# Reading a Minibinder Interface on a Heavy-Metal-Associated Domain

The target is a heavy-metal-associated domain-containing protein from *Rhizobacter* sp., and the binder is a minibinder of 94 residues. Every structure and outcome here is a structure prediction model's view of the interface, computed and not measured in a laboratory.

Target sequence: MITFKVRDMFSSRSAGTIVKSVKALDSGARVRVNMETHSVEIEPSWARPDALREAIGKAGFTPGLAKVSPPKPPFASDVDLSLP

Starting design: SSNYFFFRLNIGDEDSAIEIEAEGSPDEPPYTLRVSKKEAKKLIKELKKVYPGDSEEDLENELIGLLISIIQEGEPDWEKALKAKIAELKKAAQ

The predicted pose of the binder on its target:
């Protein structure tokens, strides 16, 4: 999972533009947007962090440095965490 | 208070102009939001009335962003929610 802070993403249109730009680069990517933290979380299919950052930059936004972290498990795994 | 989800966006594929697959939350199942090419064109024309100086690309980005907001808010009837958001934008414009 690759995460960018995009502080100038402060409207729904900005979020739509960023998502469209990421999907144009990597059509198999999964993208999540958090408007409160100005965060874009990407699970790429093939794109590298540099390419993703460049795509967001070309869309007219100022992404921070990429934070690489392990992929989030499916939501079904989250349900199992609380049972035992 | 943010609800978040992963989604897959398909633009220009098949008969759908926009397809968003939301992962849901631990307590809610995943779902898919689909906007046909015909519906997307209609919605973009409505948004053009709000933003007459905007390009079709900008209006498409606005539509995608509104759909993302509806999904994050957890509204299952996205079509009703979208119409309400567009109606509010129209009031603010005139």
């Amino acid at each position: 999972m690759i995460t960018f802070k995009v502080r100038d993403m402060f409207s729904s249109r900005s979020a739509g533009t960023i998502v469209k730009s990421v999907k144009a680069l990597d059509s198999g990517a999964r993208v999540r947007v958090n408007m409160e933290t100005h965060s874009v979380e990407i699970e790429p299919s093939w794109a590298r962090p540099d390419a993703l950052r460049e795509a967001i930059g070309k869309a007219g936004f100022t992404p921070g440095l990429a934070k690489v972290s392990p992929p989030k498990p499916p939501f079904a795994s989250d349900v199992d965490l609380s049972l035992p | 208070s943010s609800n978040y989800f992963f989604f897959r966006l398909n633009i220009g594929d098949e008969d759908s102009a926009i397809e968003i697959e939301a992962e849901g939350s631990p307590d809610e199942p995943p779902y898919t939001l689909r906007v046909s090419k015909k519906e997307a064109k209609k919605l973009i024309k409505e948004l053009k009335k709000v933003y007459p100086g905007d390009s079709e690309e900008d209006l498409e980005n606005e539509l995608i962003g509104l759909l993302i907001s509806i999904i994050q808010e957890g509204e299952p009837d996205w079509e009703k929610a979208l119409k309400a958001k567009i109606a509010e934008l129209k009031k603010a414009a005139q």

The starting design meets the target with two main elements. Its first strand runs beside the target strand around V31. There, binder F7 makes a backbone-to-backbone hydrogen bond with V31, F6 rests against M1, R30, R32, E43 and K72, and L9 sits against V19 and K23. Its second helix lies over the target helix that carries S12, R13, T17 and K20.

The target's face is rich in positive charge, and the binder answers with acids: E62 and D54 form salt bridges with R13, E60 with K20, and E23 with R30. Near the end of the binder's helix, the Q72 side chain hydrogen-bonds to the backbone of V33.

Each design below is compared with the template, the best design so far. A design that improves on the template replaces it.

## 1. E62T

The first substitution is in the binder's second helix. In the template, E62 lies against target R13 and forms a salt bridge with it. Threonine is shorter and uncharged.

E62T in the binder is predicted to weaken binding to the target. The template is unchanged. The model does not settle on a pose for this variant, so no new contacts can be read. The likely reason is the lost negative charge, since threonine cannot form a salt bridge with R13.

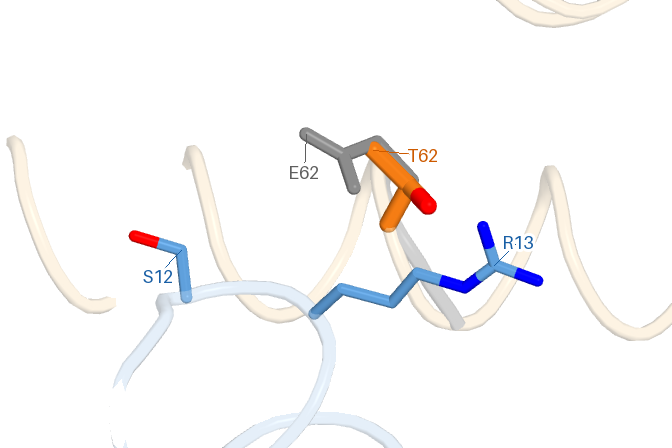
Close-up of E62T with target residues S12 and R13; the old side chain is gray, the new one orange and the target's residues blue. These views use one predicted model apiece and draw its polar contacts as dashes; only those that persist from model to model count as bonds in the text.

## 2. Y4L/P30V/E62T/I64V

Four substitutions come together. In the template, loop residue Y4 hydrogen-bonds to target R32 and K72 and lies against both, while P30 touches F75. In the helix, E62 pairs with R13, and I64 covers G16 and K20.

The affinity of the Y4L/P30V/E62T/I64V variant probably sinks below the template's, which stays in place. Again the pose is unresolved. E62T alone was also predicted to be worse, so the missing charge at 62 may contribute here. Leucine at 4 also gives up the tyrosine's hydrogen-bonding group, but the shares of the four changes cannot be separated.

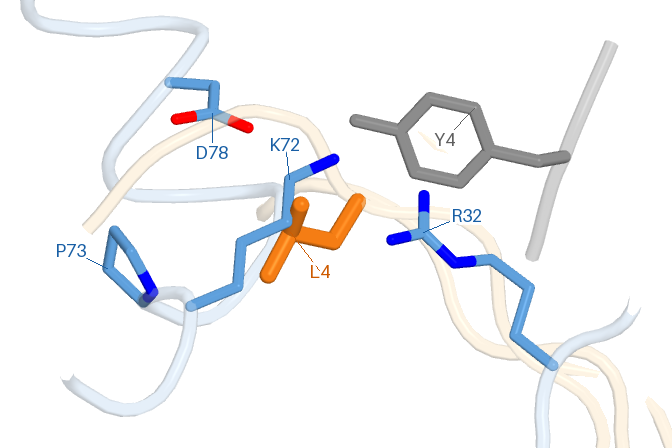
Close-up of Y4L, laid onto the earlier design's pose, with target residues R32, K72, P73 and D78.

## 3. E62I/Q72E

Both substitutions are in the second helix. E62 holds R13 by charge, and the Q72 side chain hydrogen-bonds to the backbone of target V33. Isoleucine at 62 is greasy and neutral; glutamate at 72 swaps a neutral amide for a negative charge.

Honestly, the E62I/Q72E design looks like a step backward in the prediction, and the template stands. No reliable pose emerges. Isoleucine, like threonine before it, cannot pair with R13, which may explain part of the loss. The contribution of Q72E remains open.

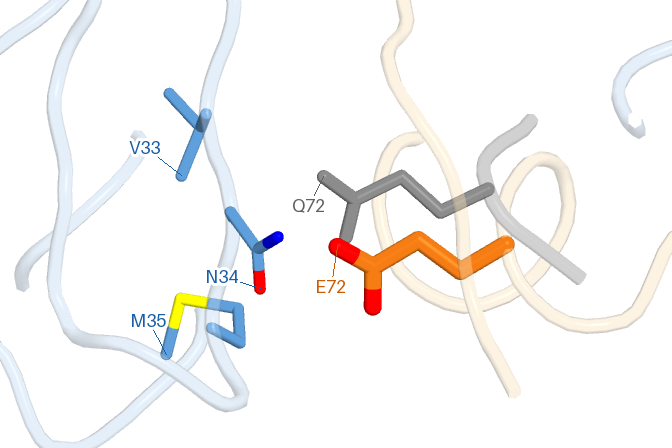
Close-up of Q72E with target residues V33, N34 and M35.

## 4. N3P/Y4P

Two neighboring loop residues become proline. N3 has no steady contact with the target, whereas Y4 hydrogen-bonds to R32 and K72 and rests against both.

Per the model, binding after N3P/Y4P moves upward relative to the template, so both prolines are carried forward. The new P4 keeps its contact with R32 but shows none with K72, and F7 no longer touches R32. The listed contacts shrink, so they do not explain the gain. One possibility is that proline, which restricts the backbone, holds the loop in a favorable shape. The two prolines arrive together, so neither can be credited alone.

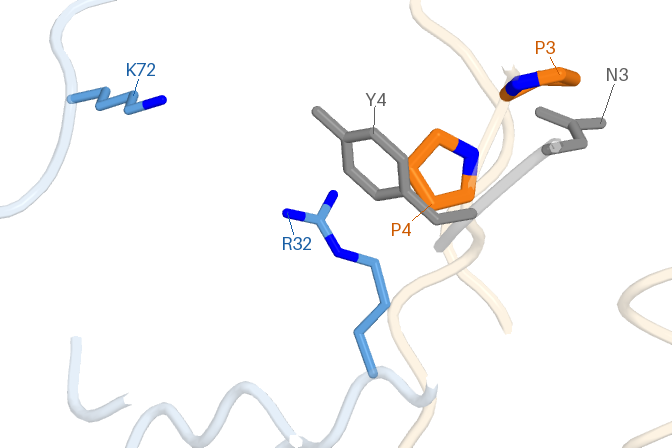
Close-up of N3P/Y4P with target residues R32 and K72.

## 5. F5W/Q72I

F5 sits in the loop just before the first strand and only grazes target V31 and R32. Q72, in the helix, holds the backbone of V33 by its side-chain hydrogen bond. The substitutions bring in a larger aromatic at 5 and a purely hydrophobic side chain at 72.

For the F5W/Q72I variant, predicted affinity is much lower than the template's, and neither change is kept. The pose is not resolved. Isoleucine cannot make the hydrogen bond that glutamine makes, a plausible part of the loss, though tryptophan at 5 may matter too.

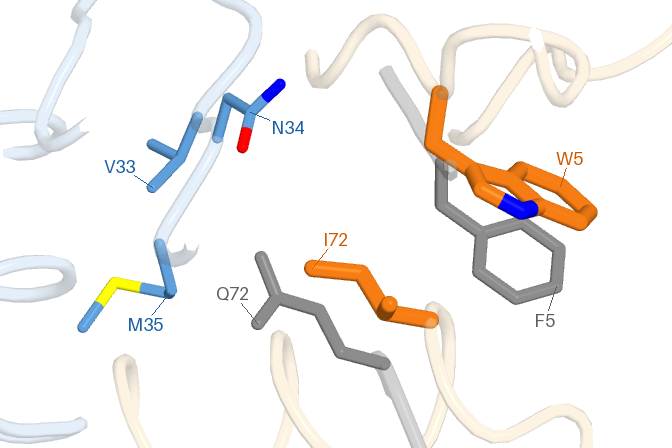
Close-up of F5W/Q72I with target residues V33, N34 and M35.

## 6. R8W/N61Y

This design places a large aromatic on each main element of the binder. In the strand, R8 lies against target G28. In the helix, N61 rests against T17.

R8W/N61Y in the binder is predicted to weaken binding to the target by a wide margin, so the template keeps R8 and N61. There is no dependable pose to examine. Both new side chains are bulky rings, and a crowded fit is a reasonable guess, but the pair does not show which position suffers.

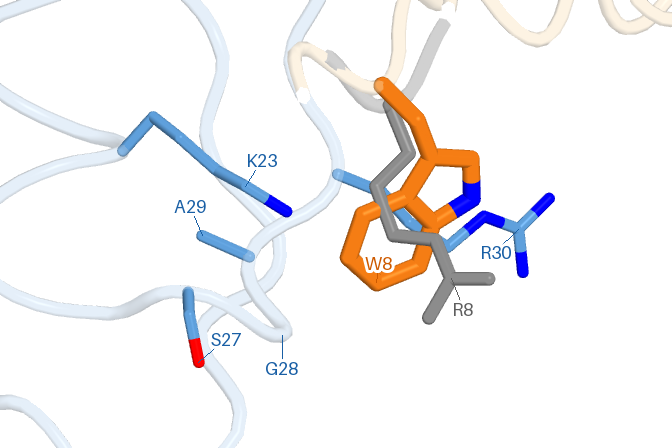
Close-up of R8W, laid onto the earlier design's pose, with target residues K23, S27, G28, A29 and R30.

## 7. S69L

A single substitution changes a small polar residue near the end of the second helix. S69 makes only slight contact with target S12. Leucine is larger and hydrophobic.

The S69L variant's affinity probably rises above the template's, and L69 is carried forward. The new side chain reaches both S12 and M35. Nearby, E62 gains a hydrogen bond to S12, and L66 now rests against S12 as well. The substitution stands alone, so the predicted gain belongs to it. The likely reason is that leucine gives the hydrophobic M35 a matching partner, which serine was too small and polar to provide.

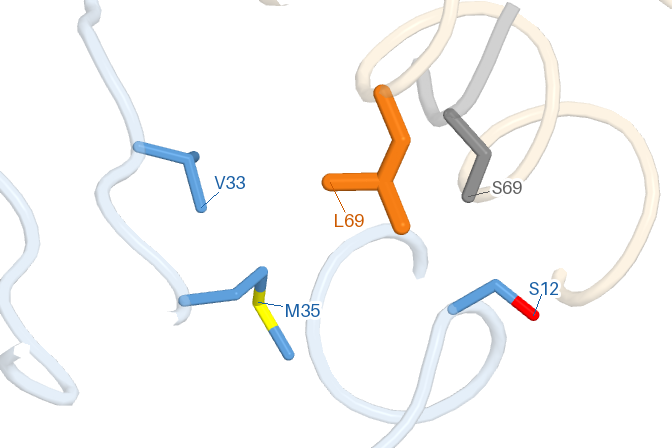
Close-up of S69L with target residues S12, V33 and M35.

## 8. I11Q/L59A/E62S/L69Q

Four positions change. I11, in the loop after the first strand, has no steady contact, and L59 only brushes R13. E62 hydrogen-bonds to S12 and forms its salt bridge with R13, while L69 covers S12 and M35.

Honestly, the I11Q/L59A/E62S/L69Q design looks like a large step backward in the prediction. The template is retained, and the pose is unclear. Serine removes the charge facing R13, and glutamine replaces a hydrophobic side chain beside M35. Either could plausibly hurt, but the bundle does not isolate them.

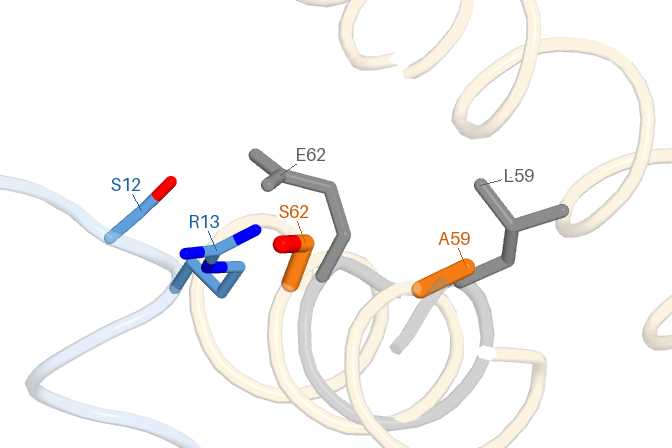
Close-up of L59A/E62S with target residues S12 and R13.

## 9. L9I/I11V/P26Q/L59V

These substitutions mostly exchange one hydrophobic residue for another. L9 lies against target V19 and K23, P26 touches F75, L59 skims R13, and I11 has no steady contact.

Per the model, binding after L9I/I11V/P26Q/L59V moves downward relative to the template, which remains as it was. I9 still meets V19 but loses K23. Q26 loses F75, although binder E23 now touches that residue, and V59 loses its slight contact. The differently branched isoleucine may cover K23 less well than leucine, but several contacts change at once.

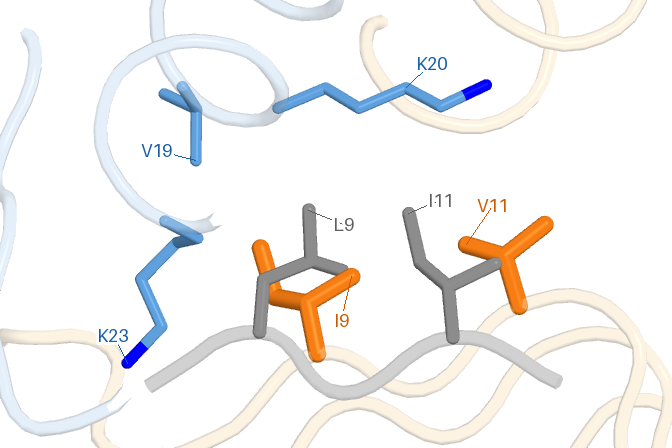
Close-up of L9I/I11V with target residues V19, K20 and K23.

## 10. F5Y/F7V/I11Q/N61D

F5 grazes V31 and R32. F7 covers V19 and V31 and shares a backbone hydrogen bond with V31. I11 has no steady contact. In the helix, N61 rests against T17 and hydrogen-bonds to T17 and K20.

For the F5Y/F7V/I11Q/N61D variant, predicted affinity is higher than the template's, and all four substitutions are carried forward. V7 loses the side-chain contacts but keeps the backbone bond to V31. Q11 gains a hydrogen bond to K23, D61 forms a salt bridge with K20 while keeping T17, and R8 lies against G28. I64 loses G16. The new acid facing a lysine is the most natural explanation, but no single change can claim the gain.

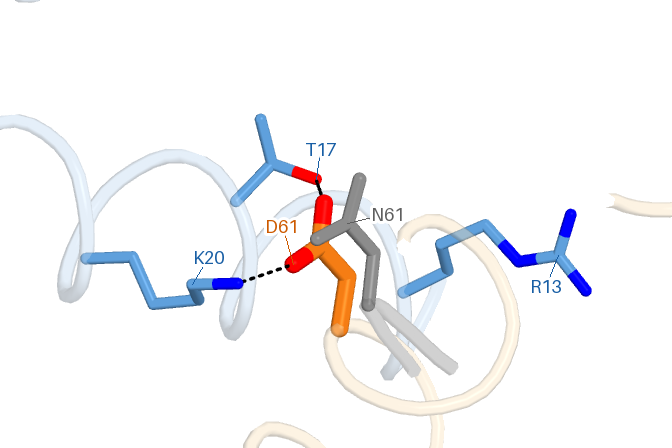
Close-up of N61D with target residues R13, T17 and K20.

## 11. S2P

One loop residue changes. S2 makes only light contact with target R32, and its neighbor P3 holds R32 by a backbone hydrogen bond and by direct contact.

S2P in the binder is predicted to weaken binding to the target, so S2 stays. P2 now rests against E36. P4 reaches R32, V7 reaches V19, and E21 forms a salt bridge with R30. In exchange, P3 loses both contacts with R32, and F6 loses M1. A third consecutive proline may restrict the loop enough to pull P3 away from R32.

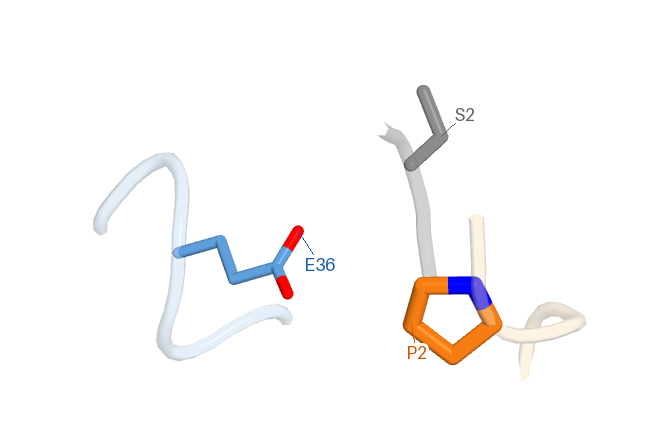
Close-up of S2P, with the old binder laid onto the new pose, and target residue E36.

## 12. F6L/L9R

Both substitutions are in the first strand. F6 spreads over target M1, R30, V31, R32, E41 and E43, and L9 lies against V19, K20 and K23. Leucine is smaller than phenylalanine, and arginine brings a positive charge.

The F6L/L9R variant's affinity probably sinks well below the template's, which is kept. The whole pose shifts. L6 retains only R32, and R9 only K23. P3, R8 and Q11 also lose contacts, with R32, G28 and K23 respectively. The smaller side chain at 6 and the positive charge placed near two lysines are both plausible causes, and they cannot be told apart.

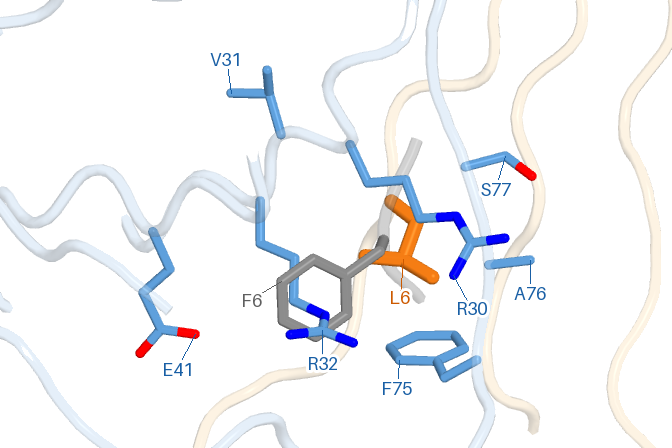
Close-up of F6L with target residues R30, V31, R32, E41, F75, A76 and S77.

## 13. I64F/L69M

Here two hydrophobic residues in the helix give way to two others. I64 rests against target K20, and L69 against S12 and M35.

Honestly, the I64F/L69M design looks like a large step backward in the prediction, and the template does not change. Yet F64 touches G16 as well as K20, and M69 keeps both of its partners. The losses lie in the strand region, where P3 leaves R32, L9 leaves K20 and Q11 leaves K23. The bulkier ring at 64 may nudge the binder out of place, though the contacts do not prove it.

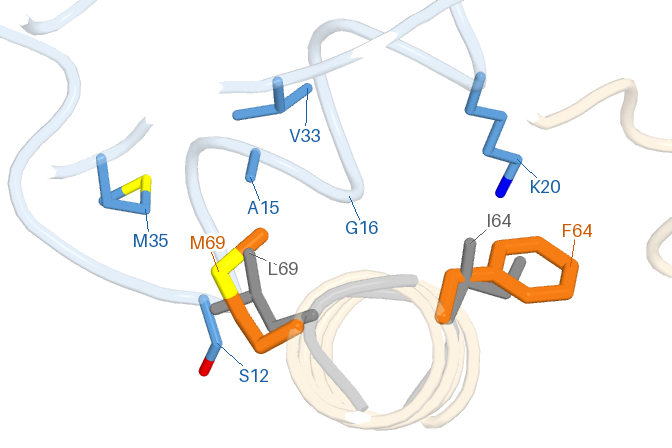
Close-up of I64F/L69M with target residues S12, A15, G16, K20, V33 and M35.

## 14. E57Q/I68V

At the start of the second helix, E57 only grazes target K20. Further along, I68 lies against V19. One substitution removes a charge, and the other trims a hydrophobic side chain slightly.

Per the model, binding after E57Q/I68V moves upward relative to the template, and both substitutions are carried forward. Q57 still grazes K20, and V68 still covers V19. L69 adds a contact with V33, while Q72 loses one with R32. The slimmer valine may let the helix settle a little differently, but changes this small do not really account for the gain, and the two are not separated.

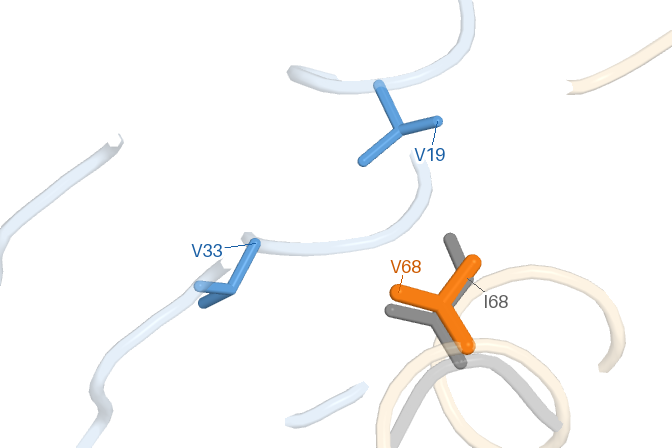
Close-up of I68V with target residues V19 and V33.

## 15. L9N/D61P/E62Y/L66F

This design alters four contact positions. L9 covers V19, K20 and K23. D61 holds T17 and forms a salt bridge with K20, E62 does the same for R13 while hydrogen-bonding to S12, and L66 rests against S12.

For the L9N/D61P/E62Y/L66F variant, predicted affinity is much lower than the template's, which stays in force. The model finds no firm pose. Two acids that face basic target residues are gone, which fits the loss, although proline within a helix and a polar residue at 9 may be just as harmful.

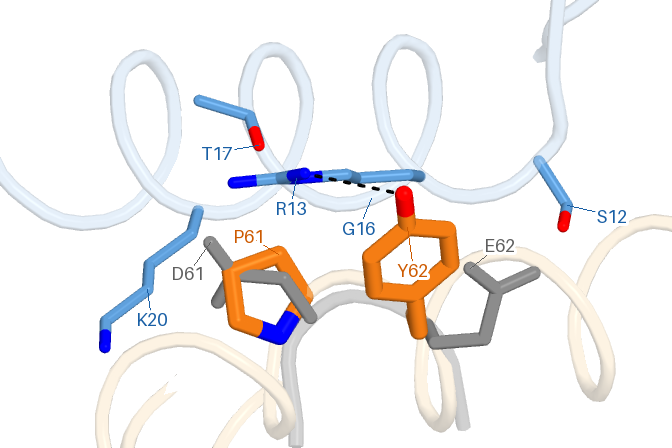
Close-up of D61P/E62Y with target residues S12, R13, G16, T17 and K20.

## 16. S2D/N10Q

S2 now lies against target R32 and hydrogen-bonds to E41. N10 scarcely meets K23. The substitutions give position 2 a negative charge and lengthen the side chain at 10.

S2D/N10Q in the binder is predicted to weaken binding to the target, so S2 and N10 remain. D2 does form a salt bridge with R32, but it also sits close to E41, which has the same charge. R8 gains R30 and Q72 gains R32, while L69 loses V33. Repulsion from E41 may offset the new salt bridge, with N10Q an unresolved second factor.

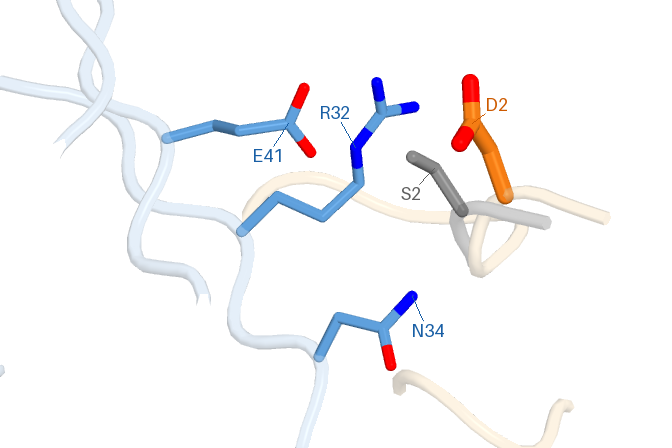
Close-up of S2D with target residues R32, N34 and E41.

## 17. Y5F/V7F/S25P/Q57E

Three of these substitutions restore residues of the starting design. Y5 slightly touches R32, V7 shares its backbone hydrogen bond with V31, Q57 grazes K20, and S25 has no steady contact.

The Y5F/V7F/S25P/Q57E variant's affinity probably sinks far below the template's, and the template is unaltered. F7 covers V19 and V31 again and keeps its backbone bond. However, V68 loses V19, and L69 loses V33. The large ring at 7 may compete with the helix for space near V19, though the other three changes could also contribute.

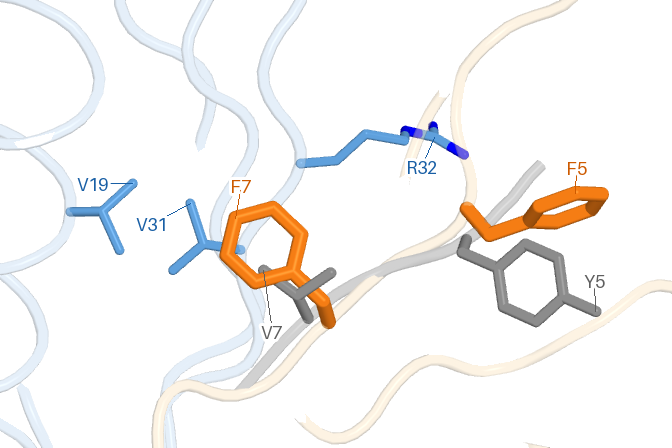
Close-up of Y5F/V7F with target residues V19, V31 and R32.

## 18. E62L/L69E

The acid and the hydrophobic residue effectively trade places. E62 hydrogen-bonds to S12 and forms a salt bridge with R13, and L69 covers S12, V33 and M35.

Honestly, the E62L/L69E design looks like a large step backward in the prediction, and the template holds. L62 still lies against S12 and R13, but without the salt bridge. E69 hydrogen-bonds to S12 yet loses V33 and M35. Small gains by P3 at N34 and V7 at V31 do not compensate. The plain reading is that charge now faces the hydrophobic patch and grease faces the arginine.

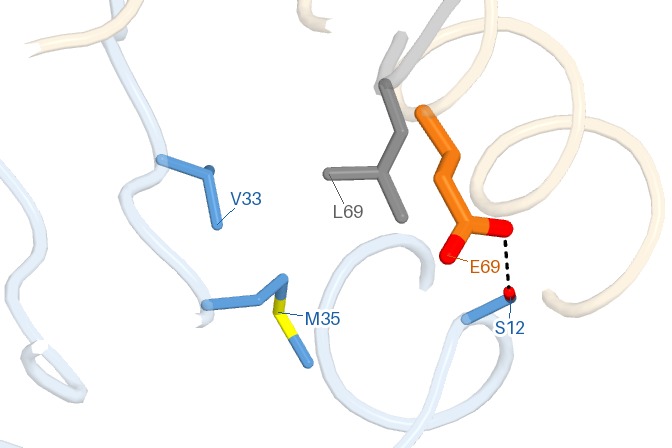
Close-up of L69E with target residues S12, V33 and M35.

## 19. E60Q/L66P

Both substitutions are in the second helix. E60 forms a salt bridge with target K20, and L66 rests against S12.

Per the model, binding after E60Q/L66P moves sharply downward relative to the template, so neither is kept. No trustworthy pose is available. Glutamine cannot pair with K20 by charge, and proline disfavors a continuous helix. The second effect could disturb every helix contact, but the two are not tested apart.

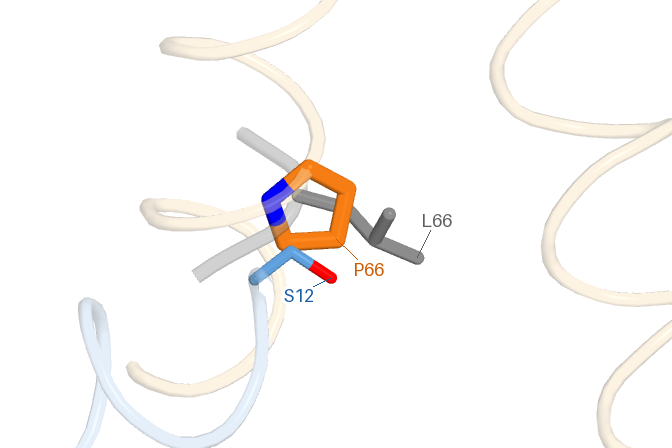
Close-up of L66P with target residue S12.

## The final design

The best design is the template set by E57Q/I68V. It carries N3P, Y4P, F5Y, F7V, I11Q, E57Q, N61D, I68V and S69L, and its predicted affinity is far above that of the starting design.

Final design: SSPPYFVRLNQGDEDSAIEIEAEGSPDEPPYTLRVSKKEAKKLIKELKKVYPGDSEQDLEDELIGLLVLIIQEGEPDWEKALKAKIAELKKAAQ

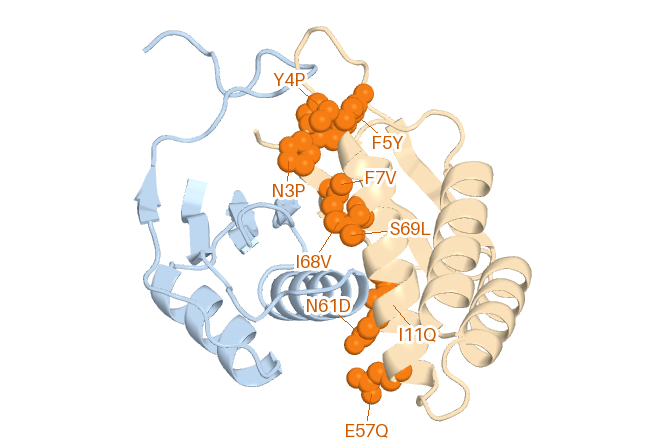
The whole final complex, with the target pale blue, the binder pale orange, and the side chains that differ from the start shown as orange spheres.

## What this target wants from a binder

The predictions favor acids where the binder's helix crosses the target's basic residues. Position 62 is the clearest case: glutamate pairs with R13, and every design that replaces it falls, including E62T alone. Glutamate at 60 and aspartate at 61 both face K20, though the evidence for them comes from combined substitutions. E23 and D54, never varied, keep their salt bridges with R30 and R13 in the final design.

Further along the helix, the predictions favor hydrophobic side chains. Leucine at 69, supported by a substitution tested alone, meets S12, V33 and M35; glutamine, methionine and glutamate there all appear in weaker designs. Leucine at 66, isoleucine at 64 and a modest valine at 68 complete this surface. Glutamine suits 72, where its side chain reaches the backbone of V33.

In the strand, phenylalanine at 6 and leucine at 9 look valuable, and valine at 7 seems sufficient beside V31, all with the doubt that attaches to bundled changes. In the loop before it, prolines at 3 and 4 are favored as a pair, while serine at 2 outperforms proline.

The predictions advise against uncharged residues opposite R13, positive charge near K20 and K23, and negative charge near E41 or the V33–M35 patch. They also give reason for caution about proline within the helix and about large aromatics at 8, 61 and 64.